The target is the protein-export protein SecB from Gammaproteobacteria.

Target sequence: MTDNNQIPAGTTGDGAANGQGPTVALQTVYIKDLSFESPKGPFLPAQAQDPKIALNLNTATTSVGPDAHEVVLTVTLEAKNGDLAVYVAEVKQAGIFVVRGFGPDETRRILGAFAPNLLFPYVRQTVSDVVTKGGFPPFLLPHVNFDSLFERSMQEQAARQAQAPAPGPAN

Starting binder sequence: GFEVFFFVEEIKDENGNLIPVLIAFFFFDDDDDGVYFNITMYFFDNEEDAEEEKKELEKLVEELRR

Here is the predicted structure of the unmutated complex.
Amino acid sequence: MTDNNQIPAGTTGDGAANGQGPTVALQTVYIKDLSFESPKGPFLPAQAQDPKIALNLNTATTSVGPDAHEVVLTVTLEAKNGDLAVYVAEVKQAGIFVVRGFGPDETRRILGAFAPNLLFPYVRQTVSDVVTKGGFPPFLLPHVNFDSLFERSMQEQAARQAQAPAPGPAN
Amino acid sequence: GFEVFFFVEEIKDENGNLIPVLIAFFFFDDDDDGVYFNITMYFFDNEEDAEEEKKELEKLVEELRR
Repeated sequence: MTDNNQIPAGTTGDGAANGQGPTVALQTVYIKDLSFESPKGPFLPAQAQDPKIALNLNTATTSVGPDAHEVVLTVTLEAKNGDLAVYVAEVKQAGIFVVRGFGPDETRRILGAFAPNLLFPYVRQTVSDVVTKGGFPPFLLPHVNFDSLFERSMQEQAARQAQAPAPGPAN
Repeated sequence: GFEVFFFVEEIKDENGNLIPVLIAFFFFDDDDDGVYFNITMYFFDNEEDAEEEKKELEKLVEELRR
């Protein structure tokens, strides 16, 4: 079990005072928005068998102070039979992350991978609860590894930059 | 600017069955407010349908970049 609440700081501590290395702190966790809609309720049996699931996960980061960032993980779960919406659930889970002493690339990883990984269990529980309270079978969000997704995005970005030349030099 | 990636994965359900998933990963870096990304997962009955939808979304993205 790795230490999920702390980013290893060894890359920036060389030659510096040991007590002043880079840090990540989660100050608070809260729900910004929670909604559930079931237009026909759970009593529409002809169209409700085996609904198709679409899951959208969105993160957004907003600066709320010099080193303070609000990270919001929004999860939207939509169950449909054909074009008929069976239910829609949406949860906006937020956390305030204070990130100090990291370079830009490490800060992007913290906000784009570490933070959503930390927020995800809260959302997973809330979604399951809301769907169940709507009278539908519980839905458990699939495992999502935001580190892996972030790594893939960085690999794709690097591959695109390697194929595209730098902006043409002025001739 | 924005980046978007599409890939098809298989995810195990609780019964161990493999379910094809199309993952759309949208990435946008805002100079003032930080990083936004969006992950959309579409679940399919078979991998062929997922790959076809991937191709359609890739066409749409290319149109938006022009």

The structures below are computed models, and the labels of better, worse or unchanged come from predicted interface quality, not from measured affinities.

## Mutant 1: p.Thr40Asn

The p.Thr40Asn change was predicted to be neutral for binding, so the starting design remained the incumbent. Residue 40 sits on the binder's third strand, where Thr40 hydrogen-bonded to the target's Asn56 and rested against it. Asn40 gave up that contact and instead paired backbone to backbone with the target's Leu57. Nearby, Ile39 gained a backbone pairing with Asn58, while Val35 and Phe37 lost theirs with Thr61 and Thr59, and Tyr36 moved off Ala60. Both side chains are small, polar and uncharged, which may be why the exchange cost little.

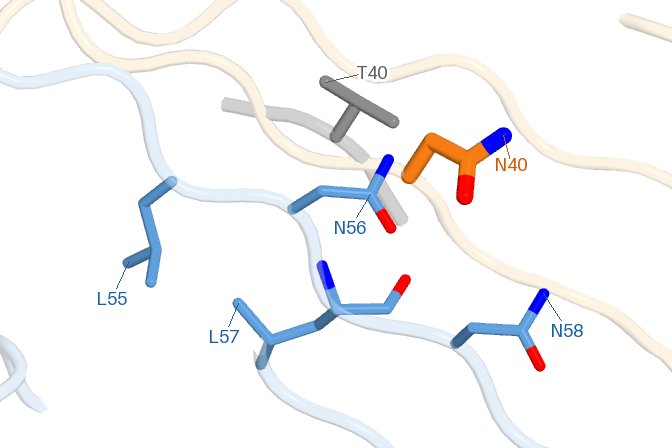
p.Thr40Asn on the binder, with the old side chain in gray, the new one in orange and the target's Leu55, Asn56, Leu57 and Asn58 in blue. The close-ups each come from a single predicted structure, whose polar contacts are dashed; the description keeps to bonds found in a majority of the models.

## Mutant 2: p.Tyr36Val

Consequence of p.Tyr36Val: predicted binding was preserved, and the starting design stayed the incumbent. Tyr36, also on the third strand, lay against the target's Ala60. The smaller Val36 made only slight contact with the target's Asn58 and Thr59. Val35 lost its backbone pairing with Thr61, whereas Phe25 gained contact with Leu149. Tyr36 had touched little of the target to begin with, so trimming it probably removed little of value.

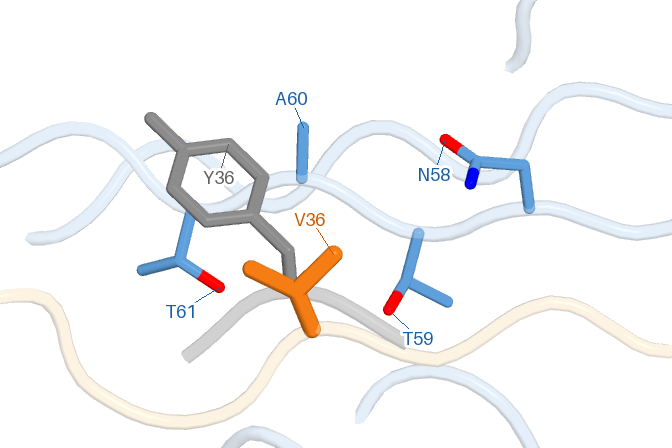
p.Tyr36Val on the binder, beside the target's Asn58, Thr59, Ala60 and Thr61.

## Mutant 3: p.Phe25Val + p.Phe43Pro

With p.Phe25Val + p.Phe43Pro, the binder was predicted to rank above the starting design, and this mutant became the incumbent. On the second strand, Phe25 had rested on the target's Ser153; Val25 only grazed Leu149. On the third strand, Phe43 and its replacement Pro43 both lay against the target's Ile53. Elsewhere, the binder's Glu3 reached Gln157, Phe5 reached Arg152 and Phe27 reached Met154, while Glu9 lost its salt bridge with Arg152. The smaller side chain at 25 may have let its neighbors settle closer, but the two edits were not tested apart, so neither can be credited.

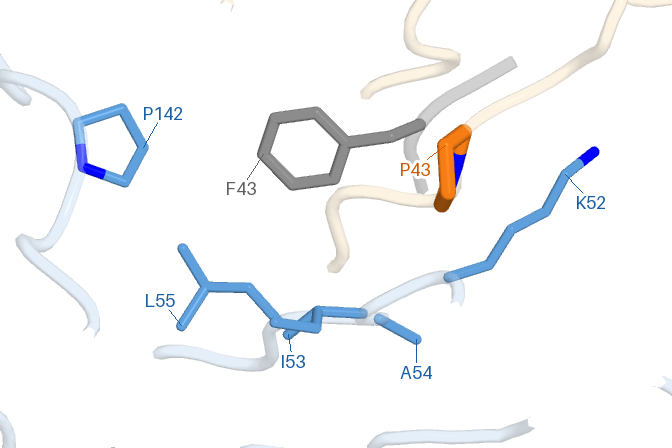
p.Phe43Pro on the binder, beside the target's Lys52, Ile53, Ala54, Leu55 and Pro142.

## Mutant 4: p.Glu3Ser

Entry type: variant. Change: p.Glu3Ser. Verdict: predicted to be stabilizing for binding, and adopted as the incumbent. Glu3, on the first strand, formed a salt bridge with the target's Arg160 and lay against Glu156 and Gln157. Ser3 gave up the salt bridge; its side chain hydrogen-bonded to the backbone of Ser153 and touched Ser153 and Glu156. The binder's Gly1 also gained a backbone hydrogen bond to Gln157. One plausible reason is that the edit removed a negative charge from beside the target's own Glu156.

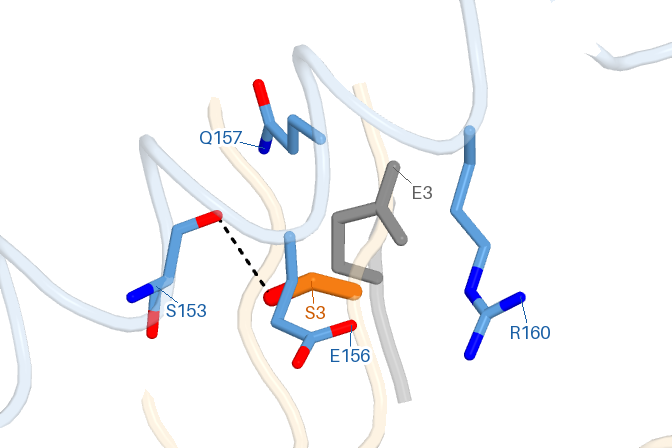
p.Glu3Ser on the binder, beside the target's Ser153, Glu156, Gln157 and Arg160.

## Mutant 5: p.Met41Ile

In our computational screen, p.Met41Ile was predicted to leave binding unchanged, and the incumbent was kept. Residue 41 lies on the third strand. Both Met41 and Ile41 paired backbone to backbone with the target's Leu55 and rested on its side chain. The two residues are similarly nonpolar, which probably explains why this greasy contact accepted either.

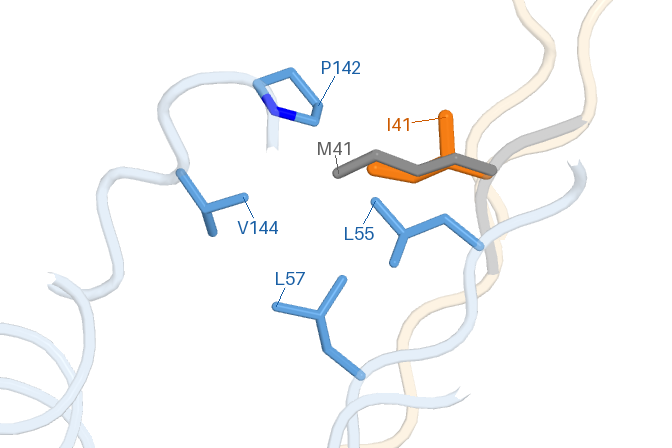
p.Met41Ile on the binder, beside the target's Leu55, Leu57, Pro142 and Val144.

## Mutant 6: p.Phe5Lys

The p.Phe5Lys change was predicted to hurt binding badly, and the incumbent was kept. Phe5, on the first strand, lay across the target's Arg152, Ser153 and Glu156. With Lys5, the model offered no placement against the target that could be trusted, so no replacement contacts can be described. A likely factor is the loss of a broad aromatic surface in favor of a positive charge close to the target's Arg152.

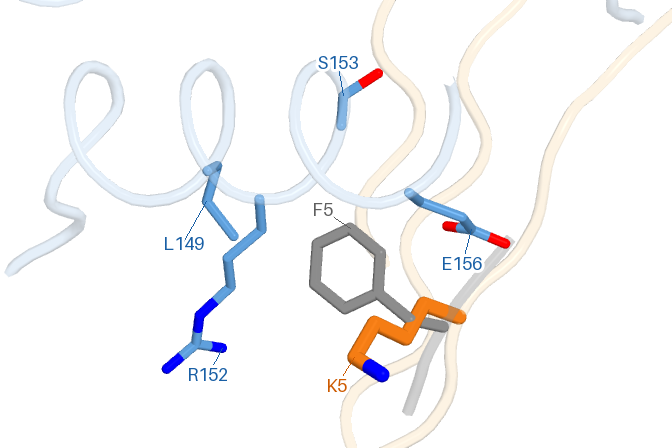
p.Phe5Lys on the binder, beside the target's Leu149, Arg152, Ser153 and Glu156.

## Mutant 7: p.Phe27Met

Consequence of p.Phe27Met: predicted binding was about the same, and the incumbent stayed in place. Phe27, on the second strand, covered the target's Phe150, Ser153, Met154 and Gln157. Met27 kept all of these but Gln157, which Ser3 now touched. Asn38 gained contact with Asn58, while Gly1, Val35 and Phe37 lost backbone hydrogen bonds to Gln157, Thr61 and Asn58. Methionine is also large and nonpolar, which probably let it stand in for phenylalanine.

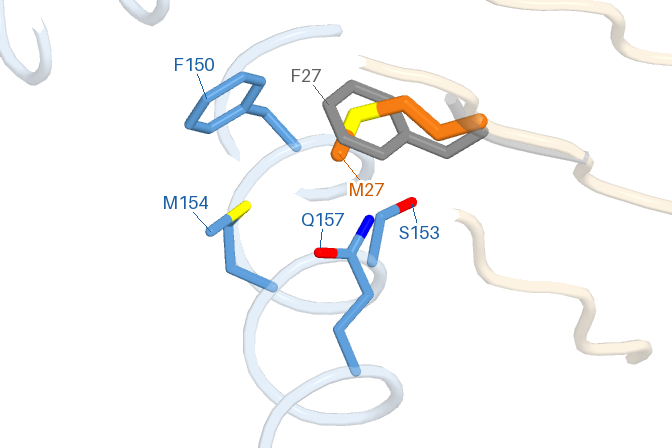
p.Phe27Met on the binder, beside the target's Phe150, Ser153, Met154 and Gln157.

## Mutant 8: p.Ile39Phe + p.Asp45Asn + p.Arg65Leu

With p.Ile39Phe + p.Asp45Asn + p.Arg65Leu, the binder was predicted to rank far below the incumbent, which was kept. Ile39, on the third strand, touched the target's Phe146 and Leu149. Phe39 kept Leu149 and the backbone pairing with Leu57, added contact with Leu57 and Val144, but lost Phe146 and a backbone hydrogen bond to Asn56. In a loop, Asp45 had a salt bridge with Lys52, which Asn45 reduced to a hydrogen bond. On the helix, Arg65 sat near the like-charged Arg160; Leu65 removed that clash of charge and still touched it. Phe37 also lost its backbone hydrogen bond to Asn58 and its contact with Thr59. Losing the charge pair at 45 may have contributed, but the three effects cannot be separated.

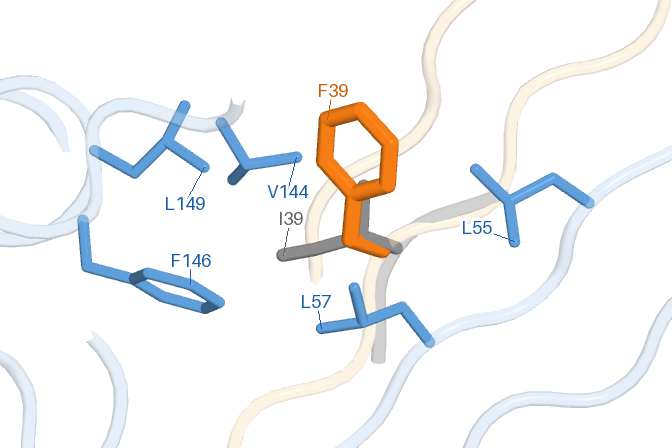
p.Ile39Phe on the binder, beside the target's Leu55, Leu57, Val144, Phe146 and Leu149.

## Mutant 9: p.Phe2Tyr + p.Phe5Ala + p.Glu14Thr

Entry type: variant. Change: p.Phe2Tyr + p.Phe5Ala + p.Glu14Thr. Verdict: predicted to be strongly destabilizing for binding, with the incumbent kept. On the first strand, Phe2 and Tyr2 both made only faint contact with the target. Phe5 had covered Arg152, Ser153 and Glu156; Ala5 kept only Glu156. In a loop, Glu14 grazed Pro137 and Pro138, while Thr14 rested on Phe139. Ser3 gained Gln157 and Glu9 a salt bridge with Arg152, but Gly1, Phe37 and Ile39 lost backbone hydrogen bonds. The small Ala5 probably left much of Phe5's surface unfilled, though the other edits may have shared in the loss.

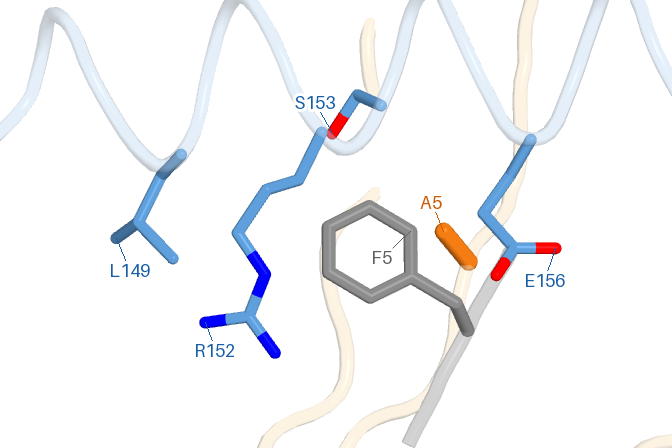
p.Phe5Ala on the binder, beside the target's Leu149, Arg152, Ser153 and Glu156.

## Mutant 10: p.Ile23Trp

In our computational screen, p.Ile23Trp was predicted to strengthen binding, and it became the incumbent. Ile23, on the second strand, had no steady contact with the target. Trp23 rested on the target's Pro142 and Val144. In exchange, Gly1 and Val35 lost backbone hydrogen bonds to Gln157 and Thr61, and Ser3 moved off Ser153. The large aromatic ring probably reached a nonpolar patch that isoleucine left uncovered.

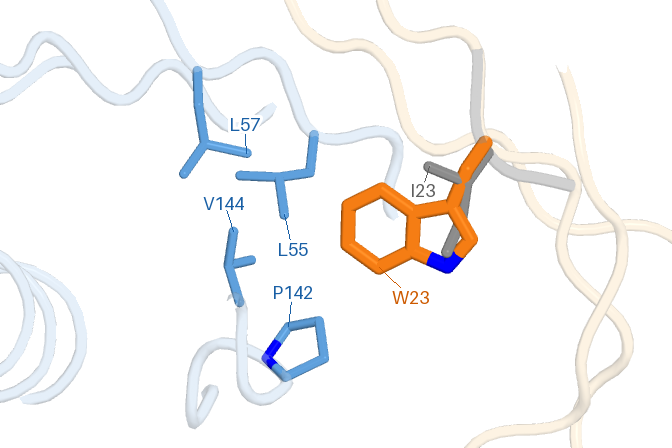
p.Ile23Trp on the binder, beside the target's Leu55, Leu57, Pro142 and Val144.

## Mutant 11: p.Phe2Asn + p.Ile39His

The p.Phe2Asn + p.Ile39His change was predicted to hurt binding severely, so the incumbent was kept. Phe2 had a backbone hydrogen bond to the target's Arg160; Asn2 had no steady contact. Ile39 touched Leu57 and Phe146, while His39 touched Leu57 and Leu149, keeping the backbone pairing with Leu57 but losing the backbone hydrogen bond to Asn56. Phe7 and Trp23 gained contact with Leu149, and Trp23 with Leu57 too, but Trp23 lost Pro142, Phe5 lost Leu149 and Phe27 lost Phe150. Polar histidine may suit this nonpolar site poorly, although the edit at 2 could also have mattered.

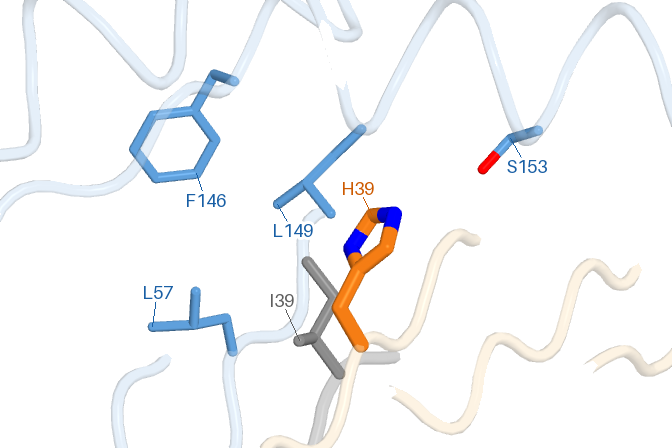
p.Ile39His on the binder, beside the target's Leu57, Phe146, Leu149 and Ser153.

## Mutant 12: p.Gly1Asn + p.Ser3Glu + p.Thr40Asn

Consequence of p.Gly1Asn + p.Ser3Glu + p.Thr40Asn: predicted binding was strengthened, and this mutant became the incumbent. Near the start of the chain, Gly1 only grazed the target's Gln157, and Asn1 made no steady contact. Ser3 had hydrogen-bonded to the backbone of Ser153; Glu3, the starting residue, restored the salt bridge with Arg160 and contact with Glu156 and Gln157. Thr40 and Asn40 both hydrogen-bonded to Asn56. Tyr42 lost contact with Ala54. The regained charge pair is a possible reason, but losing it had accompanied a predicted gain earlier, and the three edits were not separated here.

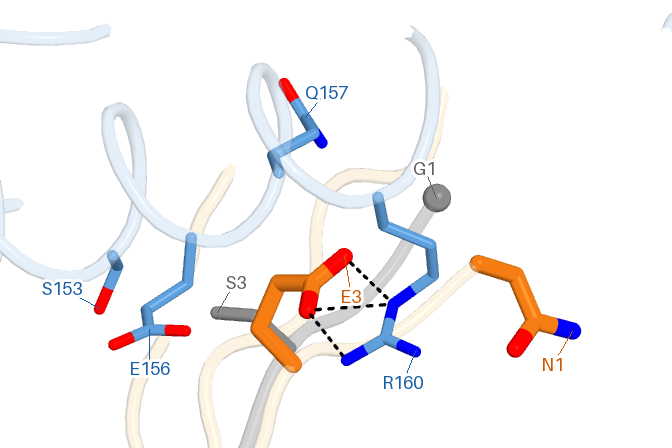
p.Ser3Glu and p.Gly1Asn on the binder, beside the target's Ser153, Glu156, Gln157 and Arg160.

## Mutant 13: p.Gly34Phe

With p.Gly34Phe, the binder was predicted to rank below the incumbent, which was kept. Gly34, in a loop, had no steady contact with the target, and Phe34 only skimmed Thr61. Phe7 gained Leu149, Asp29 gained Arg108 and Asp33 gained a backbone hydrogen bond to Thr61. Against that, Glu14 left Pro137 and Trp23 left Leu55. The bulky ring probably found too little target surface to repay its size, though the contacts do not fully settle the matter.

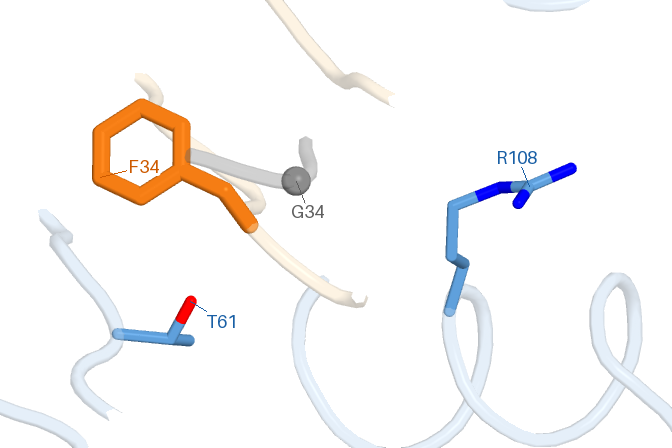
p.Gly34Phe on the binder, beside the target's Thr61 and Arg108.

## Mutant 14: p.Asn15Lys

Entry type: variant. Change: p.Asn15Lys. Verdict: predicted to be neutral for binding, with the incumbent kept. Asn15, in a loop, brushed the target's Asp50; Lys15 formed a salt bridge with it. Opposite charges make that pairing sensible, yet the contacts do not show why it brought no predicted gain.

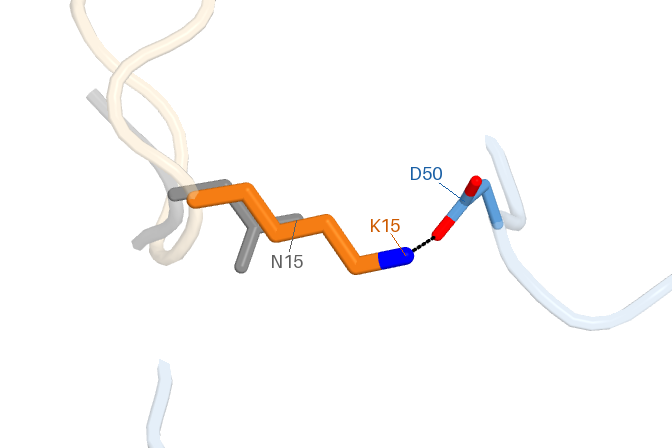
p.Asn15Lys on the binder, beside the target's Asp50.

## Mutant 15: p.Ile11Tyr

In our computational screen, p.Ile11Tyr was predicted to leave binding unchanged, and the incumbent was kept. Ile11, on the first strand, rested on the target's Pro142. Tyr11 kept that contact, added Phe139 and hydrogen-bonded through its side chain to the backbone of Leu140. Glu14 also moved away from the like-charged Asp50. These apparent improvements do not explain the flat result.

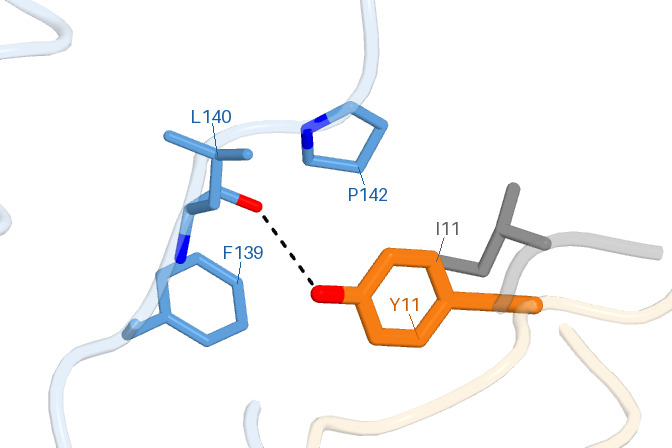
p.Ile11Tyr on the binder, beside the target's Phe139, Leu140 and Pro142.

## Mutant 16: p.Tyr36Asp + p.Phe37Met + p.Met41Leu

The p.Tyr36Asp + p.Phe37Met + p.Met41Leu change was predicted to hurt binding greatly, and the incumbent was kept. All three residues sit on the third strand. Tyr36 had only grazed Thr59; Asp36 lay against Ala60 and hydrogen-bonded to the backbone of Thr61. Phe37 had covered Phe146, Leu149 and Phe150, of which Met37 kept only Leu149, with its backbone hydrogen bonds intact. Leu41 preserved Met41's contacts with Leu55. Glu3 lost Glu156 and Trp23 lost Leu55. The lost aromatic surface at 37 is a likely contributor, but the edits were not isolated.

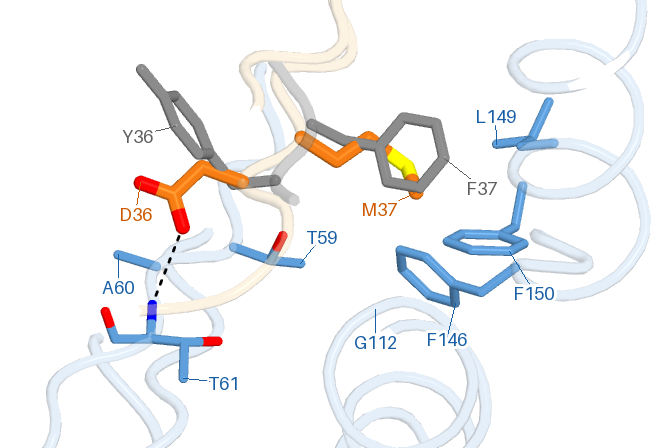
p.Phe37Met and p.Tyr36Asp on the binder, beside the target's Thr59, Ala60, Thr61, Gly112, Phe146, Leu149 and Phe150.

## The overall best

The best design was the mutant carrying p.Gly1Asn + p.Ser3Glu + p.Thr40Asn on top of the earlier accepted edits. It was predicted to rank far above the starting design, with a confidently modelled interface.

Final binder sequence: NFEVFFFVEEIKDENGNLIPVLWAVFFFDDDDDGVYFNINMYPFDNEEDAEEEKKELEKLVEELRR

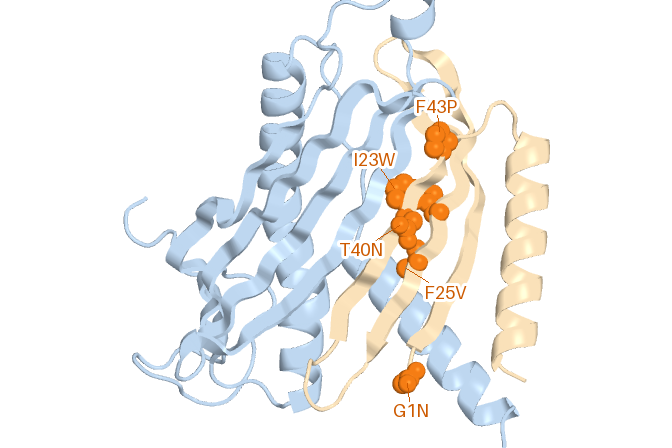
The whole final complex, with the target in pale blue, the binder in pale orange and the side chains that differ from the start as orange spheres.

## What this target wants from a binder

The predictions favor a nonpolar face on the binder's strands, framed by a few polar and charged contacts. Position 5 most clearly wants a large aromatic: lysine alone was predicted to be far worse, and alanine was too, though in company. Position 23 favors tryptophan, which reaches the target's Pro142 and Val144. Position 27 needs bulk and accepts phenylalanine or methionine, and position 41 accepts methionine or isoleucine against Leu55.

Keeping Phe37 and Ile39 looks prudent, since every mutant that changed either was predicted to be far worse, but always with other edits present. The third strand's backbone pairing with the target is worth preserving too. Asn40 and Asp45 offer polar partners to the target's Asn56 and Lys52, although threonine served about as well at 40 when tested alone. Position 3 tolerates serine or glutamate, depending on its surroundings.

The predictions advise against lysine at 5 and a bulky ring at 34. They also caution that a new contact, even a salt bridge such as Lys15 with Asp50, need not improve the predicted result.